The target was an ArpU family transcriptional regulator from Bacillales: MMALELDKGEQLELFPSASKEDIQEAKKRLNQYHKCQAVIAEFERRGLETLSIQQSAVYDQLKNRALDLSSAINLIIDVEVKEIIKYRYVEGNKHAVTVDHFAEMMDDRTVERKLQKGIESVAESLKIMTVK

The starting antibody Fv, numbered sequentially along each chain, was: VH: EVQLVESGGGLVQPGGSLRLSCAASGFSISDYSIHWVRQAPGKGLEWVASIRPKKGKTSYADSVKGRFTISADTSKNTAYLQMNSLRAEDTAVYYCARVEKSSGGGTLPLGALFYWGQGTLVTVSS VL: DIQMTQSPSSLSASVGDRVTITCRASQSISIFVAWYQQKPGKAPKLLIYSNSNLQSGVPSRFSGSRSGTDFTLTISSLQPEDFATYYCQQTFYYPLTFGQGTKVEIK

Predicted complex (target, then binder):
């Protein structure tokens, strides 16, 4: 058992499992990732000095969320899972396209299982990175 | 032992047709994608087509789309490339090749061509 | 379609030299590059797949590396049997595409 004693009588699991809600939030953030990167790139193309106060706040928020998510993707241990997640969410390919693409080297069901595993890994990593 | 043997190459006039065969042994073609890659004399490699026989899924290079058809007969363990409306620029050695499956160790063999036949020459000339 | 720009088109080298061959992809292809060796009159032979995985039976003097969309095949100490033509191939998107090749010749 690897546990950290944080408060009186509490034990913190070193690598807590993601809840159903954590997974749903991770999937939502993954689905938004490609668009977030596009908005970030457009702000940077225009020059950050040209942004309004409100736009700068949005830019900072998008940068931080994108950084956390890219870090969580990079923390995926299984290289096959990582590359499937990157193809789906970083490259912005639809689910069916992603499954079909990787099915050549494995079967469709295996690709879907690895995609789900990747979402779970991202959820777990985001949970760890936001622990206070 | 995995083997791929191409046959059916030869001399054909422009506008003619030819069917290439890729006879497989040592594995079932129903389990693997089969690719055709060609090489014009003195030139580099060009991917032509692929088939995933289990799903019947095919893909083609733009240069051959609408003229070439890839197919498979799993009972004969053989893939085919039907080439219609042949042109001089189709002159090449044609290779068939097989991909590999992931073994789950993070090796990611996606689309790489692990096994190649010896090639068959197609010459399109008047 | 993804273009694979391979360089140089040819090079001359001596046995024992360190040789590098480069391919640049026209867009992101993640790690999905394969490298092939071809000798005259023979079919290509897979050396490396998915950037850095060495195919079974390929000597460890061959290695692959990546920086962004730039991929490099390295032969750490060229041997007599390594004089051949080398091709990169992207395997990430259809249509699959090859670099134009690099001929490695005896100096």

Every structure and every effect on binding described here came from computation, not from experiment.

## Trial 1: heavy-chain L110

Substituting L to Y at heavy-chain position 110, in CDR-H3, was predicted to weaken binding. The leucine had rested against target H101, F102 and M105. Tyrosine kept F102 and M105 but lost H101, while light-chain F92 picked up contact with target F102. A flat, rigid ring may have fitted this largely nonpolar patch less well than a branched aliphatic side chain. The starting design remained the running best.

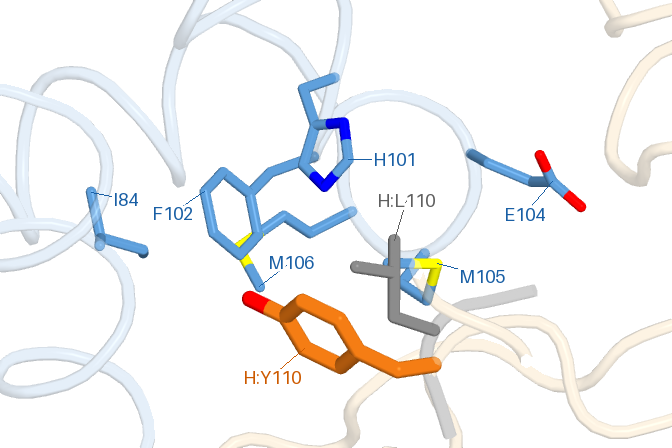
L to Y at heavy-chain position 110, with the old side chain in gray, the new one in orange and target residues, including H101, F102 and M105, in blue. Only one of the repeated predictions is pictured each time, with dashes for its possible hydrogen bonds; the discussion ignores those that don't recur across predictions.

## Trial 2: heavy-chain S102

S to K at heavy-chain position 102, also in CDR-H3, gave a large predicted loss. The serine had hydrogen-bonded to target E80, and its backbone had paired with that of target M105. Lysine might seem a natural partner for a glutamate, but the variant could not be placed reliably on the target. One possibility is that the long side chain disturbed the close approach that backbone pairing requires. Serine stayed.

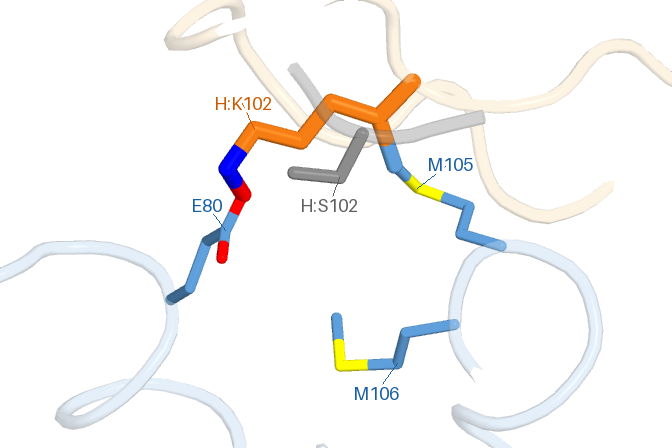
S to K at heavy-chain position 102, shown with target E80, M105 and M106.

## Trial 3: heavy-chain R52

Changing R to S at heavy-chain position 52, in CDR-H2, was expected to reduce affinity sharply. The arginine had formed a salt bridge with target D108 and lain against target A103. With serine, the modelled binding arrangement became uncertain. Serine has neither the charge nor the reach of arginine, and both probably mattered beside this acidic stretch of the target. The substitution was dropped.

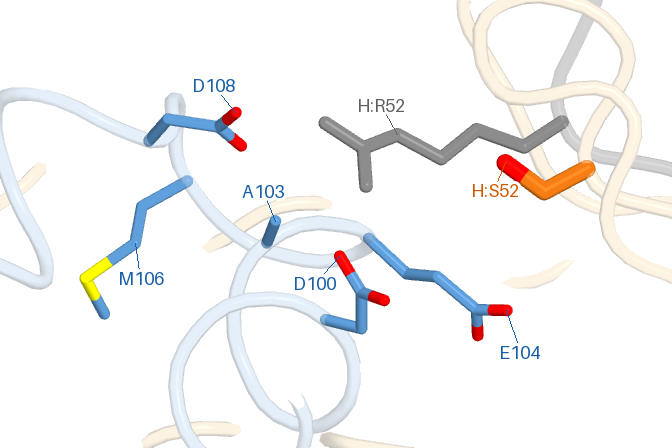
R to S at heavy-chain position 52, shown with target D100, A103, E104 and D108.

## Trial 4: heavy-chain P109

P to M at heavy-chain position 109 was computed to be unfavorable. This CDR-H3 proline had sat against target M105, which the longer methionine only grazed. Next door, heavy-chain L108 exchanged its contact with target V79 for one with F102. Proline restricts the backbone, so its removal may have altered how the loop presented its hydrophobic side chains. The running best was unchanged.

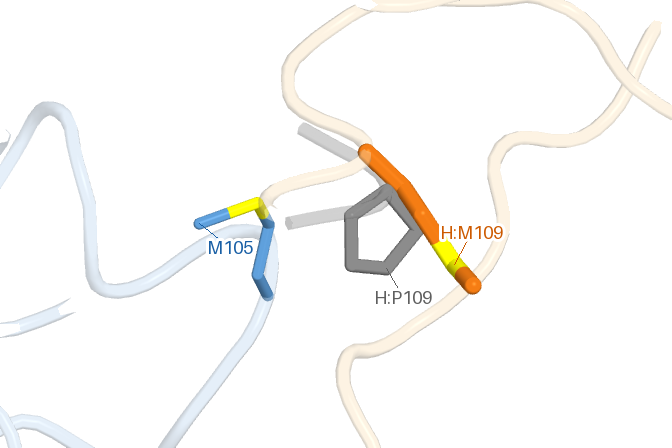
P to M at heavy-chain position 109, shown with target M105.

## Trial 5: heavy-chain V99

A predicted loss followed the substitution of V to I at heavy-chain position 99, near the base of CDR-H3. Valine had been in contact with target E104, whereas isoleucine hardly reached it despite being larger. Heavy-chain L108 again left target V79 and met F102. The extra carbon may have nudged the loop instead of filling a gap. Valine was retained.

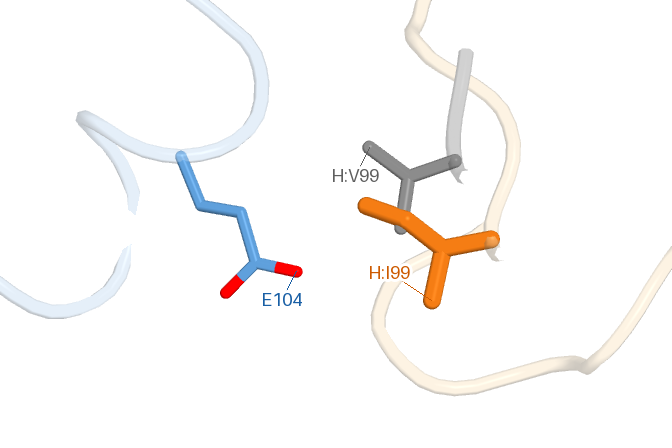
V to I at heavy-chain position 99, shown with target E104.

## Trial 6: heavy-chain S102

S to T at heavy-chain position 102 was predicted to weaken binding greatly. Threonine keeps a hydroxyl that could in principle replace the serine's hydrogen bond to target E80, yet no dependable model of the complex emerged. Its added methyl group may have crowded the site or changed the local backbone preference near target M105. The substitution was not carried forward.

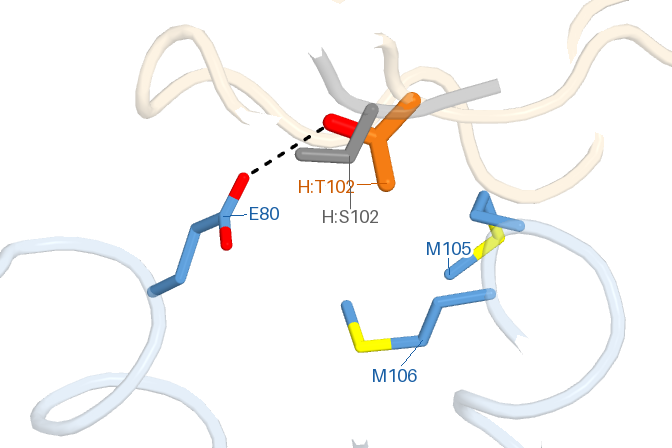
S to T at heavy-chain position 102, shown with target E80, M105 and M106.

## Trial 7: heavy-chain S102

The substitution of S to Y at heavy-chain position 102 was computed to be strongly unfavorable. Once more the variant's position on the target was unclear, so no new contacts could be assigned. Tyrosine carries its hydroxyl much farther from the backbone than serine does. Taken with threonine, this suggested that a hydroxyl alone was not enough and that a compact shape also mattered. The starting design was still the running best.

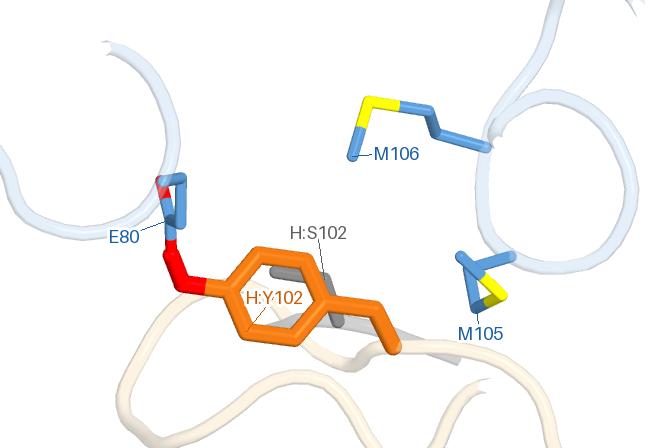
S to Y at heavy-chain position 102, shown with target E80, M105 and M106.

## Trial 8: light-chain Y93

Y to R at light-chain position 93, in CDR-L3, was expected to enhance affinity. The tyrosine had leaned on target Y87. Arginine gave up that contact and formed a salt bridge with target E91, and light-chain S30 gained a hydrogen bond to target K86. Pairing a long, positive side chain with the nearby glutamate appeared to be worth more than the aromatic contact it replaced. This variant became the running best.

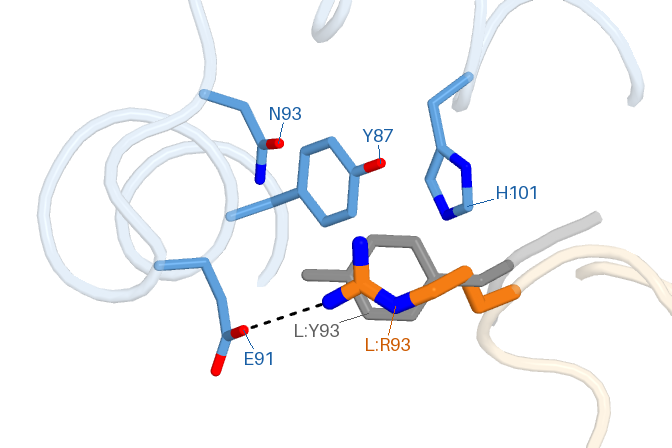
Y to R at light-chain position 93, shown with target Y87, E91, N93 and H101.

## Trial 9: heavy-chain G111

With light-chain R93 in place, G to R at heavy-chain position 111, in CDR-H3, was predicted to strengthen binding. Glycine had made no lasting contact with the target. Arginine lay along target E104, formed a salt bridge with it, and hydrogen-bonded to both the side chain and the backbone of target H101.

The surroundings adjusted: light-chain Y94 gained packing against target E104 as heavy-chain S33 lost it, and light-chain F92 gave up its backbone hydrogen bond to target H101. The likely benefit was that an unused position now supplied a countercharge for E104 and tied it to H101. The design with both new arginines became the running best.

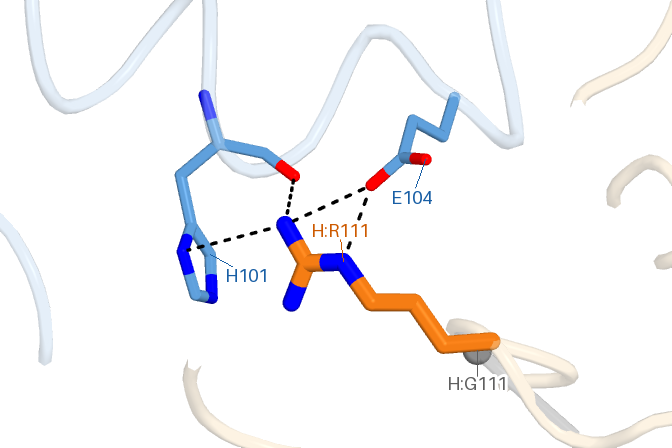
G to R at heavy-chain position 111, shown with target H101 and E104.

## Trial 10: heavy-chain L110

L to Y at heavy-chain position 110, now made beside heavy-chain R111, gave a large predicted loss. In the running best, leucine touched target H101 and M105. Tyrosine kept both, reached target F102 and added a hydrogen bond to H101. However, heavy-chain L108 lost target V79 and M105, and heavy-chain K101 lost a hydrogen bond to the backbone of target E104. In both backgrounds the ring seemed to fit poorly, here at its neighbors' expense. Leucine stayed.

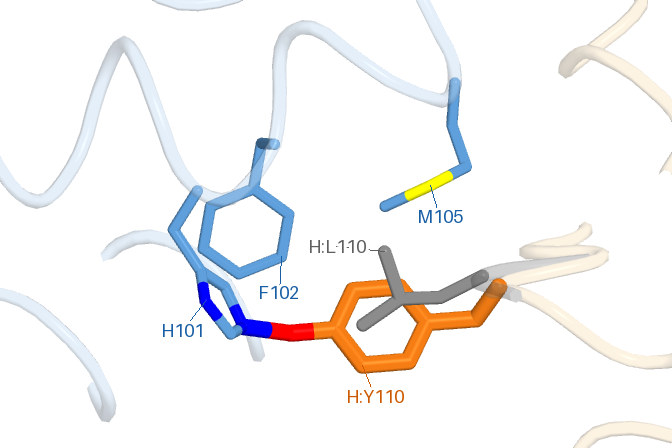
L to Y at heavy-chain position 110, shown with target H101, F102 and M105.

## Trial 11: heavy-chain P109

Substituting P to F at heavy-chain position 109 was expected to reduce affinity. Like methionine earlier, phenylalanine made only marginal contact with target M105, where proline had fitted closely. Heavy-chain S102 gained contact with that residue, but heavy-chain K101 lost its hydrogen bond to the backbone of target E104. Both replacements suggested that proline's shape counted for more than hydrophobic bulk. The running best was kept.

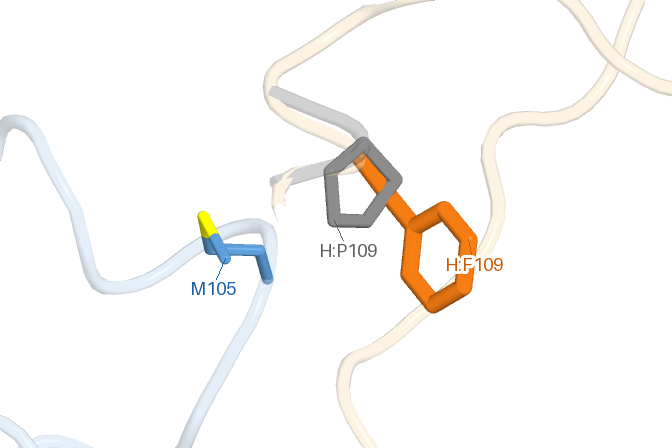
P to F at heavy-chain position 109, shown with target M105.

## Trial 12: light-chain F32

F to K at light-chain position 32, in CDR-L1, was computed to be highly unfavorable. The phenylalanine ring had lain against target E83. Lysine formed no salt bridge there, nor any other persistent contact, and the antibody shifted on the target. Heavy-chain L108 lost target V79 and M105, and heavy-chain K101 no longer bonded to the backbone of target E104. The ring probably helped seat the antibody in a way that a flexible, charged chain could not. Phenylalanine was retained.

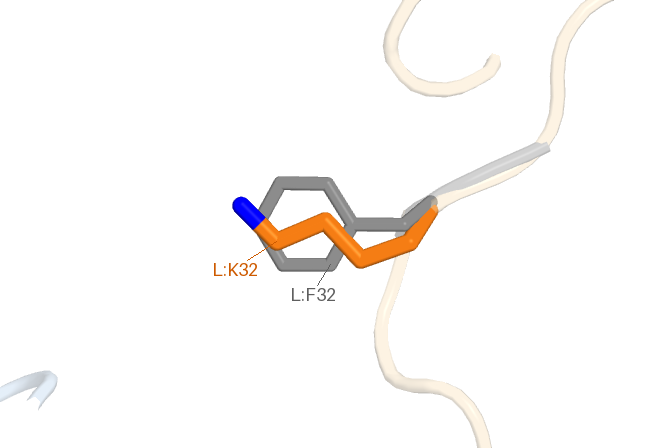
F to K at light-chain position 32, with the old binder laid onto the new pose and no target residue near enough to be drawn.

## Trial 13: heavy-chain L108

A large predicted loss came from L to N at heavy-chain position 108, in CDR-H3. Leucine had spanned target V79, E80, E83 and M105. Of these, asparagine kept only E80, to which it hydrogen-bonded, while also touching target M106 and bonding to the backbone of target F102.

Some packing appeared elsewhere, but heavy-chain S102 lost its hydrogen bond to target E80, heavy-chain K101 its bond to the backbone of target E104, and heavy-chain L110 its contact with target H101. The new polar contacts apparently could not replace leucine's nonpolar coverage, and the amide may have competed with the serine for E80. The substitution was set aside.

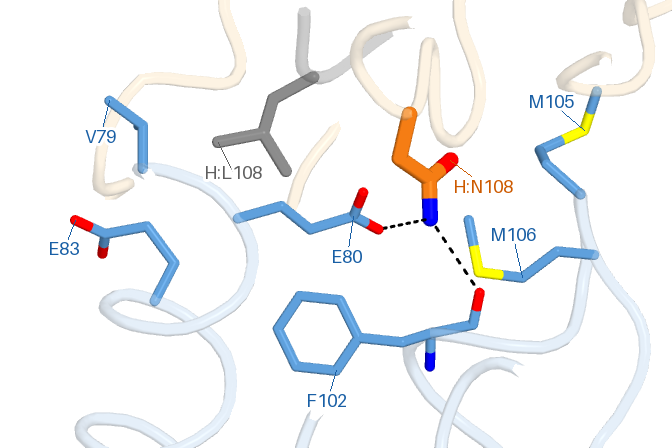
L to N at heavy-chain position 108, shown with target V79, E80, E83, F102, M105 and M106.

## Trial 14: heavy-chain S102

S to W at heavy-chain position 102 was predicted to weaken binding substantially. Tryptophan preserved the backbone pairing with target M105 and spread over target E80, M105, M106 and K114, but the hydrogen bond to E80 disappeared. Light-chain F92 regained its backbone bond to target H101. Against that, heavy-chain K101 lost its bond to the backbone of target E104, heavy-chain L108 lost target V79, and light-chain I31 lost target E83. Broader contact seemingly did not compensate for the loss of a small, precisely placed hydroxyl. The running best stood.

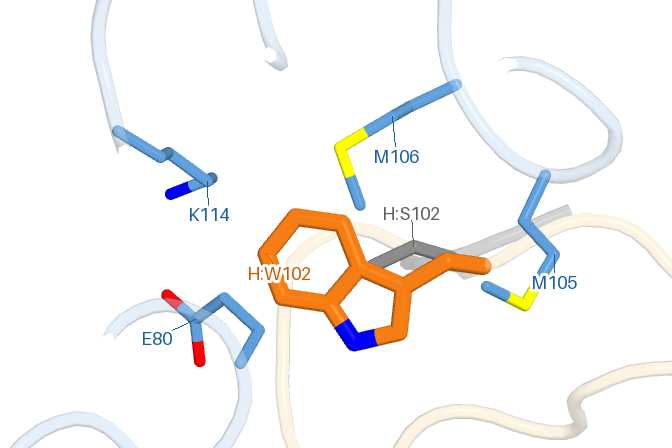
S to W at heavy-chain position 102, shown with target E80, M105, M106 and K114.

## The overall best design

The overall best design came from trial 9 and carried Y to R at light-chain position 93 and G to R at heavy-chain position 111. It was expected to bind far more strongly than the starting design, and its interface was modelled with confidence.

Its sequence was: VH: EVQLVESGGGLVQPGGSLRLSCAASGFSISDYSIHWVRQAPGKGLEWVASIRPKKGKTSYADSVKGRFTISADTSKNTAYLQMNSLRAEDTAVYYCARVEKSSGGGTLPLRALFYWGQGTLVTVSS VL: DIQMTQSPSSLSASVGDRVTITCRASQSISIFVAWYQQKPGKAPKLLIYSNSNLQSGVPSRFSGSRSGTDFTLTISSLQPEDFATYYCQQTFRYPLTFGQGTKVEIK

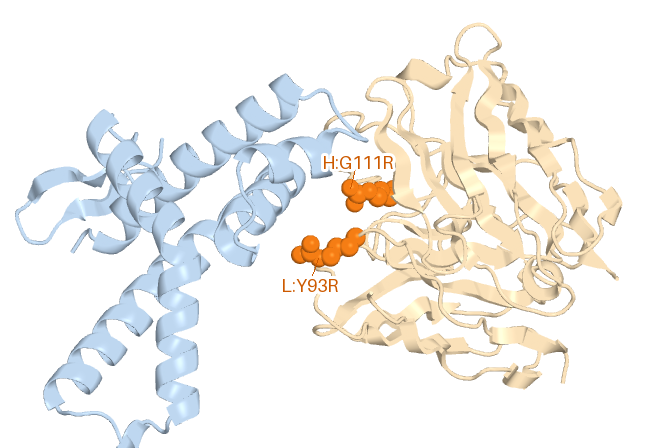
The whole final complex, with the target in pale blue, the binder in pale orange and the side chains that differ from the start as orange spheres.

## What this target wants from a binder

The predictions favored long, positive side chains placed where they could reach the target's acidic residues. Light-chain R93 paired with target E91, and heavy-chain R111 with target E104, which also took hydrogen bonds from heavy-chain S33 and light-chain Y94. In the final model, heavy-chain R52 and K57 paired with target D100, and heavy-chain K55 with target D108.

Around target M105, the predictions favored a close nonpolar fit from heavy-chain L108, P109 and L110, along with a small serine at heavy-chain position 102 to bond with target E80 and the M105 backbone. They also preferred valine to isoleucine at heavy-chain position 99, and an aromatic ring to lysine at light-chain position 32, against target E83.

The predictions argued against enlarging heavy-chain positions 99, 102, 109 or 110, making heavy-chain L108 polar, or shortening heavy-chain R52 to serine. Positive charge was not favored everywhere, since lysine gave large predicted losses at heavy-chain position 102 and light-chain position 32 despite neighboring glutamates. The favored substitutions added a salt bridge while leaving the fit of CDR-H3 around target M105 intact.